Interface mutations in a minibinder against a Dyadobacter NUDIX hydrolase

The starting design was an 89-residue helical minibinder that sat against its target, a NUDIX hydrolase from Dyadobacter, mainly through its third and fourth helices and the loop between them. All structures and binding effects described here were computed, not measured.

Target sequence: MQTLNADIANLYGGKVRVRVCGICIHERKILLVNHALYGRDGIFWSPPGGGVQPGETAGQGLVREFREETGLQVEVGELLFINEHISPPLHAVELFFEIKCFSGTVATGYDPELSADRQTIRDVRFMSWKEIEAFQPAQRHRILNISGSLAGIFKLNKYITADRHH

Starting binder sequence: MVERFVRLIRRAKLSPDEILALIELDEEAKRTWDELSSDPAMPPGELLGLAEYIAGYAIWKAAGGRDMSDEEVERVFERYVREVRRRLQ

The predicted pose of the binder on its target:
Amino acid sequence: MQTLNADIANLYGGKVRVRVCGICIHERKILLVNHALYGRDGIFWSPPGGGVQPGETAGQGLVREFREETGLQVEVGELLFINEHISPPLHAVELFFEIKCFSGTVATGYDPELSADRQTIRDVRFMSWKEIEAFQPAQRHRILNISGSLAGIFKLNKYITADRHH
Amino acid sequence: MVERFVRLIRRAKLSPDEILALIELDEEAKRTWDELSSDPAMPPGELLGLAEYIAGYAIWKAAGGRDMSDEEVERVFERYVREVRRRLQ
Repeated sequence: MQTLNADIANLYGGKVRVRVCGICIHERKILLVNHALYGRDGIFWSPPGGGVQPGETAGQGLVREFREETGLQVEVGELLFINEHISPPLHAVELFFEIKCFSGTVATGYDPELSADRQTIRDVRFMSWKEIEAFQPAQRHRILNISGSLAGIFKLNKYITADRHH
Repeated sequence: MVERFVRLIRRAKLSPDEILALIELDEEAKRTWDELSSDPAMPPGELLGLAEYIAGYAIWKAAGGRDMSDEEVERVFERYVREVRRRLQ
């Protein structure tokens, strides 16, 4: 008998996904994207980013994702840390880069592979730490839960692992 | 059977809110989705595909988790989509 978890493992498991994310700080605020599908009650704030596509470098992928999700043109800086997330049957390795500078005006972006009525990005804005704290831990990316502050993001361990298989 | 509902969901171009509301039709589906969506393990487009699959499962389970004819699948799908759309107004 097939269960939901077995179906998900067959359809979506068996791979490790590489994602790139950007830490973009401006005037003591961090740029975050709210995704409708992640998190709790349709709210999930995370740094802009997404999957690295075959044939592009991590930096190229991050520039592309920032343009798509936020409308900004960015210059990618140093790798800050790596967050490895395992929630069986799903497995991702996220590379977090510093954004050195940006140009343009923030606009709520879109996923070009999705039609307008299927877009999952709800909001994009620079948020202060106090604004981030107004949301529940389940409504924001793990790095925002473990860092304690914007400065704390730059003090995280270089390699962070989260595993839901206890 | 679940794939039949998934195909209908994808052809209907349901919004993310509608898909999430369909997932809530079944407790196992809701629990599974809440767990898998709490950290972003996949690209948004792939995550949407996963949400559509889980929604198809939820409809099938809410309808009794049994084999159905193509005509019955379509009637069940339309009923639950109408219900979800009404709730979201």

Binder Leu50, Tyr53, Ile54 and Tyr57, on the fourth helix, lay along a target helix bearing Leu4, Ile8, Leu11 and Tyr12. The binder's connecting loop reached target His85 and Leu90, while binder Leu47 rested on the target loop containing Leu37 and Tyr38. Each trial mutated the current lead, initially this design, and was compared with it.

In trial 1, L50F was predicted to diminish binding. Binder Leu50 had packed against target Ile8 and Tyr12, with a backbone hydrogen bond to the latter. The phenylalanine variant could not be placed reliably on the target, perhaps because a rigid ring fitted poorly there. Leucine stayed.

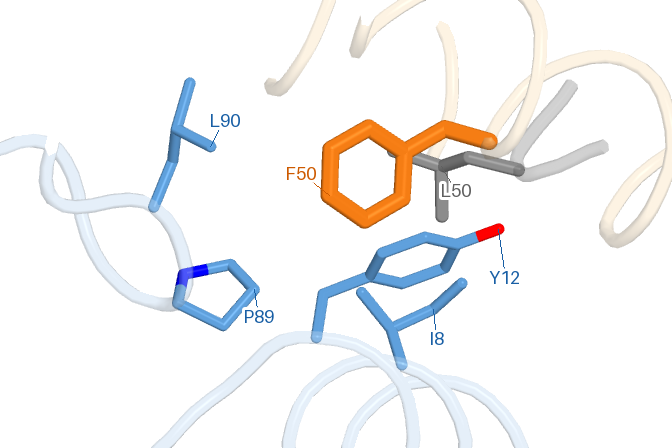
L50F with target Ile8, Tyr12, Pro89 and Leu90, showing the old side chain in gray, the new in orange and target residues in blue. Here and below, any dashes link polar atoms that lie close in one sampled model; a bond that most other predictions lack is treated as absent in the text.

Trial 2 made L50Q, which was predicted to diminish binding sharply and was discarded. Again no dependable bound arrangement emerged. Glutamine is close to leucine in size, so the likely cost was putting a polar amide against target Ile8 and the ring of Tyr12.

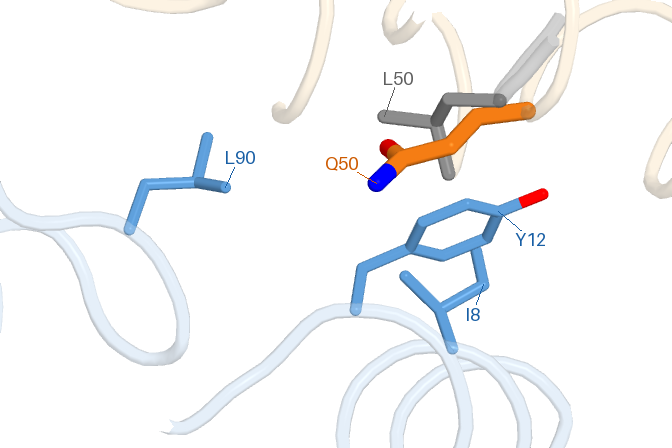
L50Q beside target Ile8, Tyr12 and Leu90.

Trial 3 combined P43A and L50W, and predicted binding was greatly diminished. Binder Pro43, in the connecting loop, had only grazed target Arg17, Tyr38 and Gly51, and the variant's placement was too uncertain to assign new contacts. Neither mutation was isolated, although the earlier results at position 50 made bulky tryptophan a plausible cause. The starting design remained the current lead.

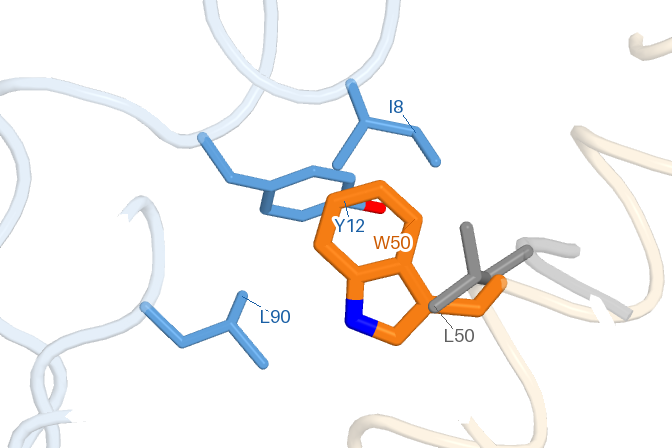
L50W near target Ile8, Tyr12 and Leu90.

In trial 4, L47M was predicted to boost binding substantially. Methionine packed against target Leu37 and Tyr38, as leucine had. Elsewhere, binder Pro40 gained contact with target Arg19 and binder Pro44 with target Asp111, while binder Glu46 lost its salt bridge to target Lys15. The flexible, unbranched side chain may have let nearby residues settle differently, though its own contacts did not explain the gain. This variant became the current lead.

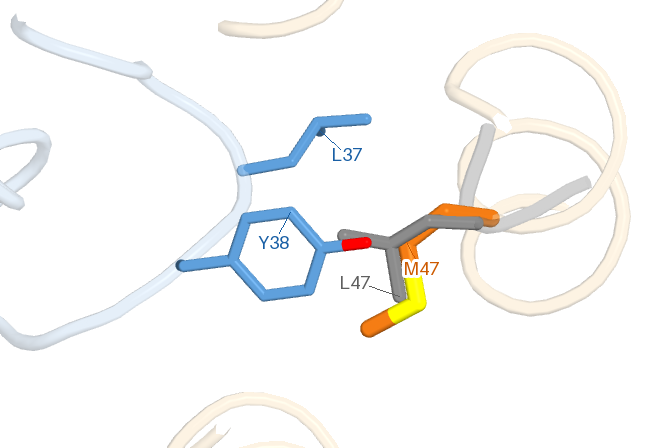
L47M against target Leu37 and Tyr38.

Trial 5 introduced L36F in the third helix and diminished predicted binding. Leucine had touched target Ile8, Ser87 and Leu90, and phenylalanine exchanged Ser87 for Pro88 and Pro89. Binder Asp39 gained a backbone hydrogen bond to target His85, but binder Pro40 lost its own, along with packing on target Arg19 and His141. The larger ring may have displaced the binder loop, and it was not kept.

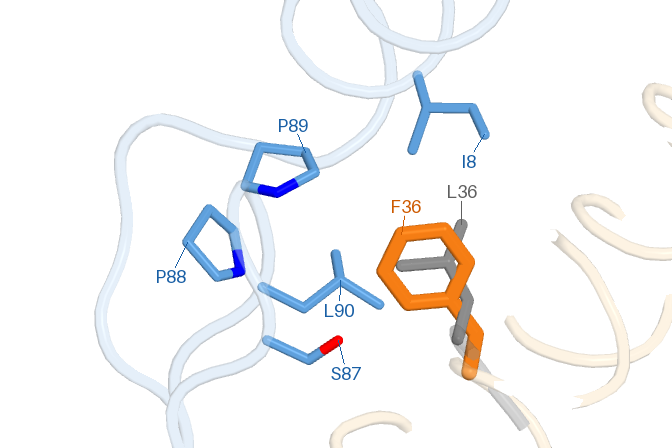
L36F among target Ile8, Ser87, Pro88, Pro89 and Leu90.

E3K and D34S, paired in trial 6, left predicted binding about the same. Binder position 3, in the first helix, had no lasting target contact with either side chain. In the third helix, serine gave up only the marginal contact of Asp34 with target Arg40. Both sites appeared peripheral, and neither mutation was retained.

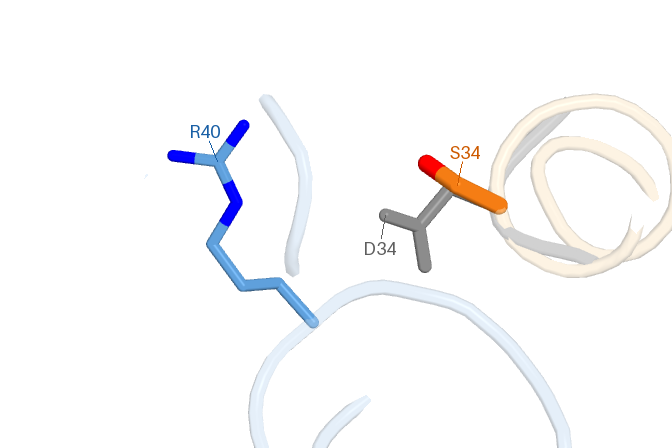
D34S near target Arg40.

Trial 7, Y53F, was predicted to make little difference to binding. Removing the hydroxyl eliminated hydrogen bonds to target Gln2 and Asp7, but the ring still lay on Leu4, Asp7 and Leu11 and now reached Ile8. The bonds may have been worth little, or the added packing may have offset them. The current lead kept tyrosine.

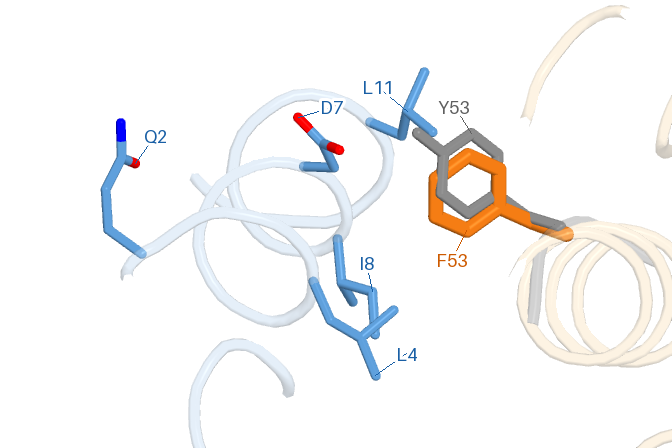
Y53F with target Gln2, Leu4, Asp7, Ile8 and Leu11.

In trial 8, L36S was predicted to diminish binding greatly. Where leucine had bridged target Ile8, Ser87 and Leu90, serine merely brushed Leu90. Binder Glu46 also lost its packing on target Tyr12, as did binder Met47 on target Leu37. Together with L36F, this suggested a site suited to a medium-sized nonpolar side chain, and leucine stayed.

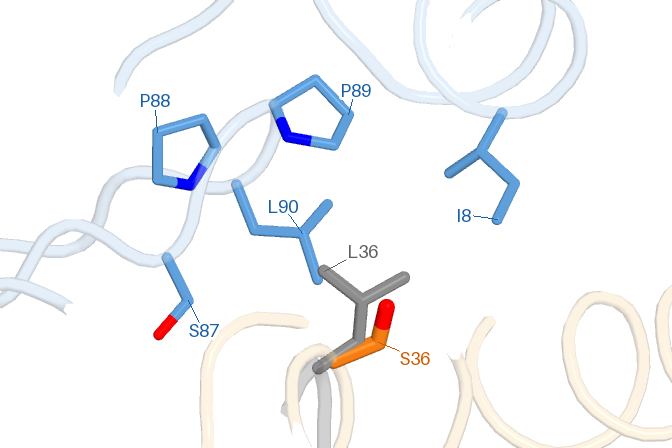
L36S among target Ile8, Ser87, Pro88, Pro89 and Leu90.

Trial 9 placed M42L in the connecting loop, with no appreciable change in predicted binding. Leucine preserved methionine's packing on target Tyr12, Arg17 and Leu90 and the backbone hydrogen bond to Tyr38, although binder Glu46 no longer packed on target Tyr12. Either nonpolar residue seemed adequate, and methionine was kept.

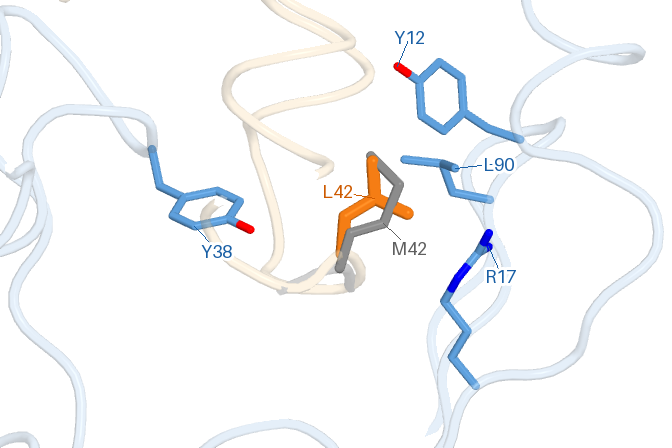
M42L beside target Tyr12, Arg17, Tyr38 and Leu90.

Trial 10 paired A41F with G49S and was predicted to boost binding. In the binder loop, Ala41 had reached only target Leu90, whereas phenylalanine spread across His85, Ile86, Ser87, Leu90, His91 and Ala92. In the fourth helix, Ser49 kept glycine's backbone hydrogen bond to target Tyr12 and added a side-chain hydrogen bond and packing. That tyrosine also gained a hydrogen bond from binder Arg10 and lost contact with binder Met42. Fuller coverage of the target strands, a closer hold on Tyr12, or both could have been responsible. Both mutations entered the current lead.

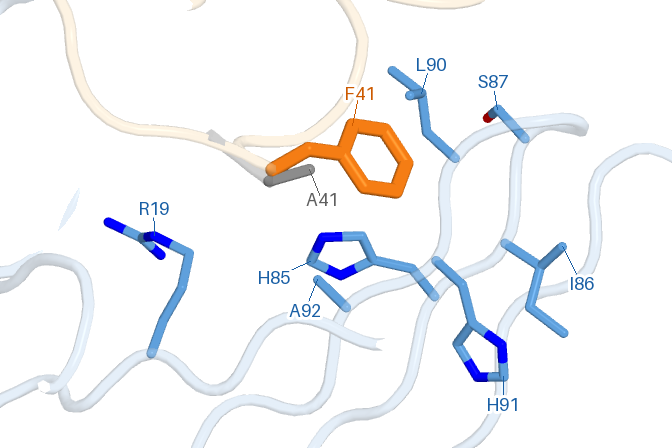
A41F with target Arg19, His85, Ile86, Ser87, Leu90, His91 and Ala92.

M47R, in trial 11, was predicted to diminish binding severely. Arginine still packed on target Leu37 and Tyr38 and added a hydrogen bond to the Leu37 backbone. Among other shifts, binder Asp39 traded a salt bridge with target Arg142 for a hydrogen bond to His85, and binder Leu36 lost target Ser87. The cost of partly burying a charge probably outweighed the new bonds, and Met47 stayed.

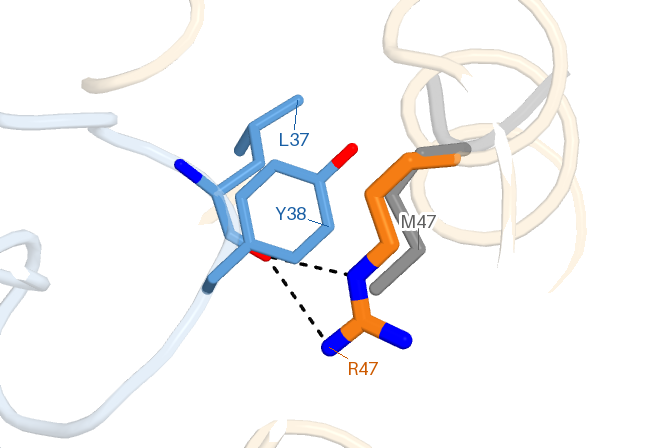
M47R against target Leu37 and Tyr38.

Trial 12 tested I54S, which greatly diminished predicted binding. Isoleucine had packed on target Ile8, but serine scarcely reached even Leu4. Binder Glu28 and Tyr57 gained contacts near the target's N terminus, while binder Arg10 lost its hydrogen bond to target Tyr12. The new contacts apparently could not replace nonpolar cover for Ile8, and the mutation was dropped.

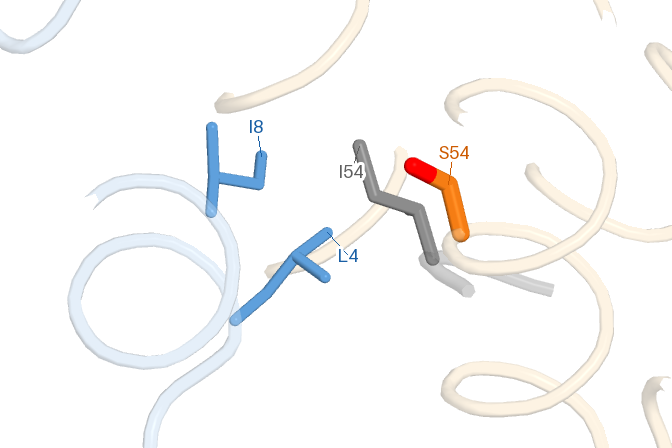
I54S near target Leu4 and Ile8.

With P44I in trial 13, predicted binding was essentially unchanged. Proline, early in the fourth helix, had contacted target Asp111, and isoleucine added Leu37, Tyr38 and Thr120. The contacts did not reveal why this wider footprint brought no benefit. Proline was retained.

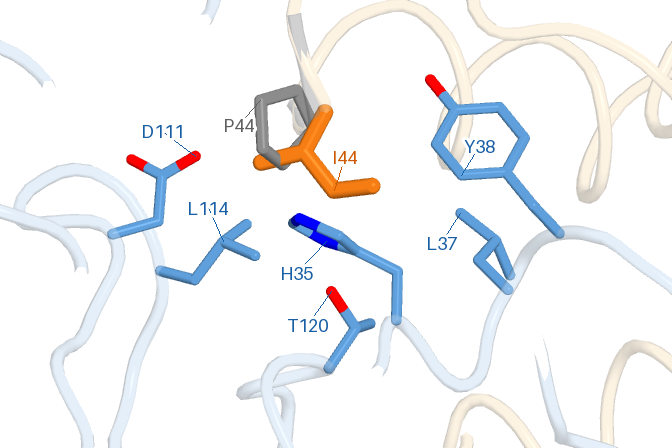
P44I with target His35, Leu37, Tyr38, Asp111, Leu114 and Thr120.

Trial 14 combined M42L and Y57R, which together were predicted to diminish binding. Binder Leu42 kept methionine's contacts and added target Tyr12, while binder Arg57 kept tyrosine's contact with target Leu4 and formed a salt bridge to Asp7. However, target Tyr12 lost its hydrogen bonds to binder Arg10 and the Ser49 backbone, and binder Asp39 lost its salt bridge to target Arg164. The neutral result for M42L alone pointed toward Y57R, but it came from an earlier lead and was not decisive. Neither was kept.

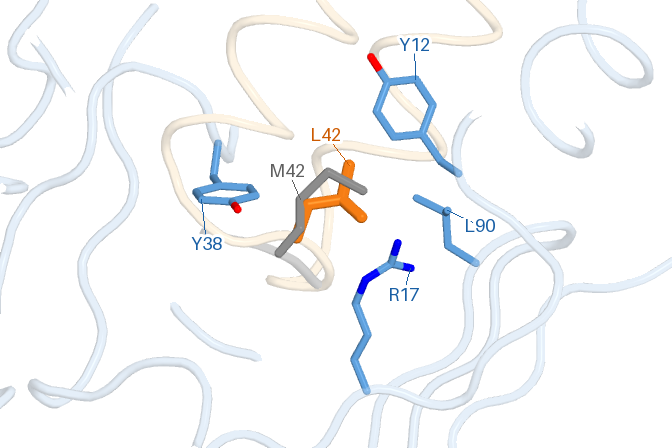
M42L with target Tyr12, Arg17, Tyr38 and Leu90.

Trial 15, M47L, restored the original residue and left predicted binding about level. Leucine likewise packed on target Leu37 and Tyr38. Binder Pro44 lost target Asp111, while binder Pro40 gained packing on target His85 and binder Phe41 a backbone hydrogen bond to target Tyr38. Methionine's large earlier advantage thus seemed to depend on context, fading once Phe41 and Ser49 were present. The current lead kept Met47.

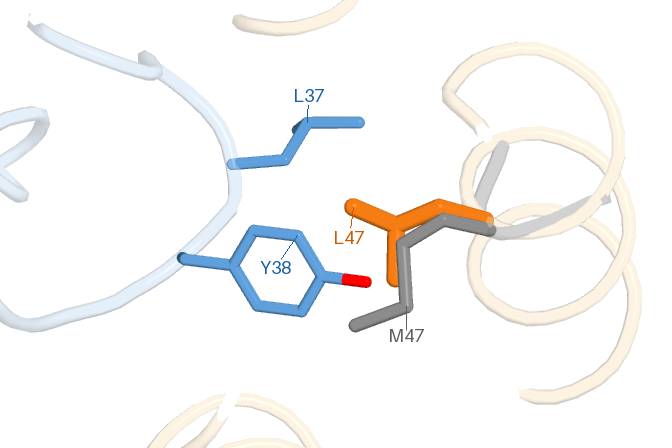
M47L against target Leu37 and Tyr38.

In trial 16, M42R and M47K were jointly predicted to diminish binding sharply. Binder Met42 had packed on target Arg17 and Leu90, and binder Met47 on target Leu37 and Tyr38, but the variant had no trustworthy placement. Repulsion from target Arg17 or burial of charge could have contributed, and the two mutations could not be separated. Both were discarded.

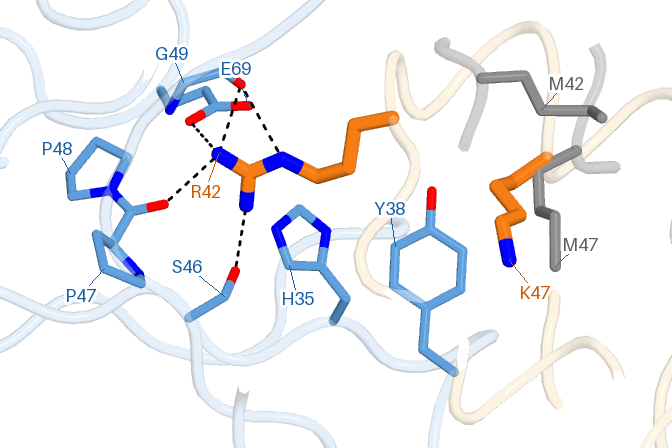
M42R and M47K with target His35, Tyr38, Ser46, Pro47, Pro48, Gly49 and Glu69.

The best design overall came from trial 10 and carried A41F, L47M and G49S. It was predicted to bind far better than the starting design, with a confidently modelled interface.

Final binder sequence: MVERFVRLIRRAKLSPDEILALIELDEEAKRTWDELSSDPFMPPGEMLSLAEYIAGYAIWKAAGGRDMSDEEVERVFERYVREVRRRLQ

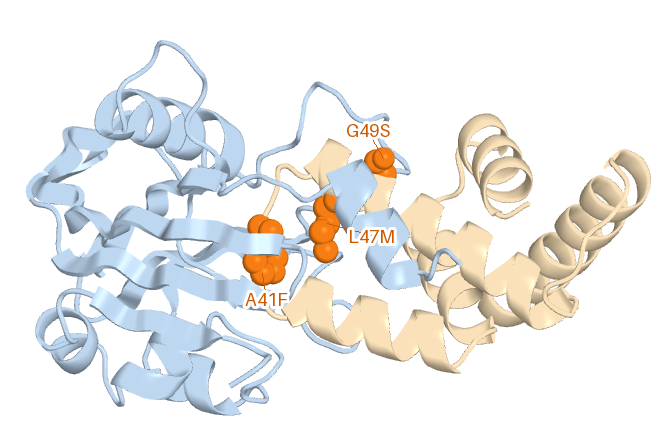
The whole final complex, with the target in pale blue, the binder in pale orange and side chains that differ from the start as orange spheres.

Against this target, the predictions favored a closely fitted nonpolar core: leucine at binder position 50 against target Ile8 and Tyr12, isoleucine at 54 on Ile8, and leucine at 36 between Ile8 and Leu90. Target Leu37 and Tyr38 suited methionine at binder position 47, or equally leucine in the final design, and position 42 accepted either residue when tested alone. Phenylalanine at 41, over the target strands from His85 to Ala92, and serine at 49, bonded to target Tyr12, were favored as a pair. At 53, an aromatic ring sufficed without its hydroxyl. The predictions disfavored aromatic rings at 36 and 50, polar replacements at 36, 50 and 54, and positive charge at 47, with less certain evidence against arginine at 42 and 57. Extra contacts, hydrogen bonds or salt bridges did not by themselves ensure better predicted binding.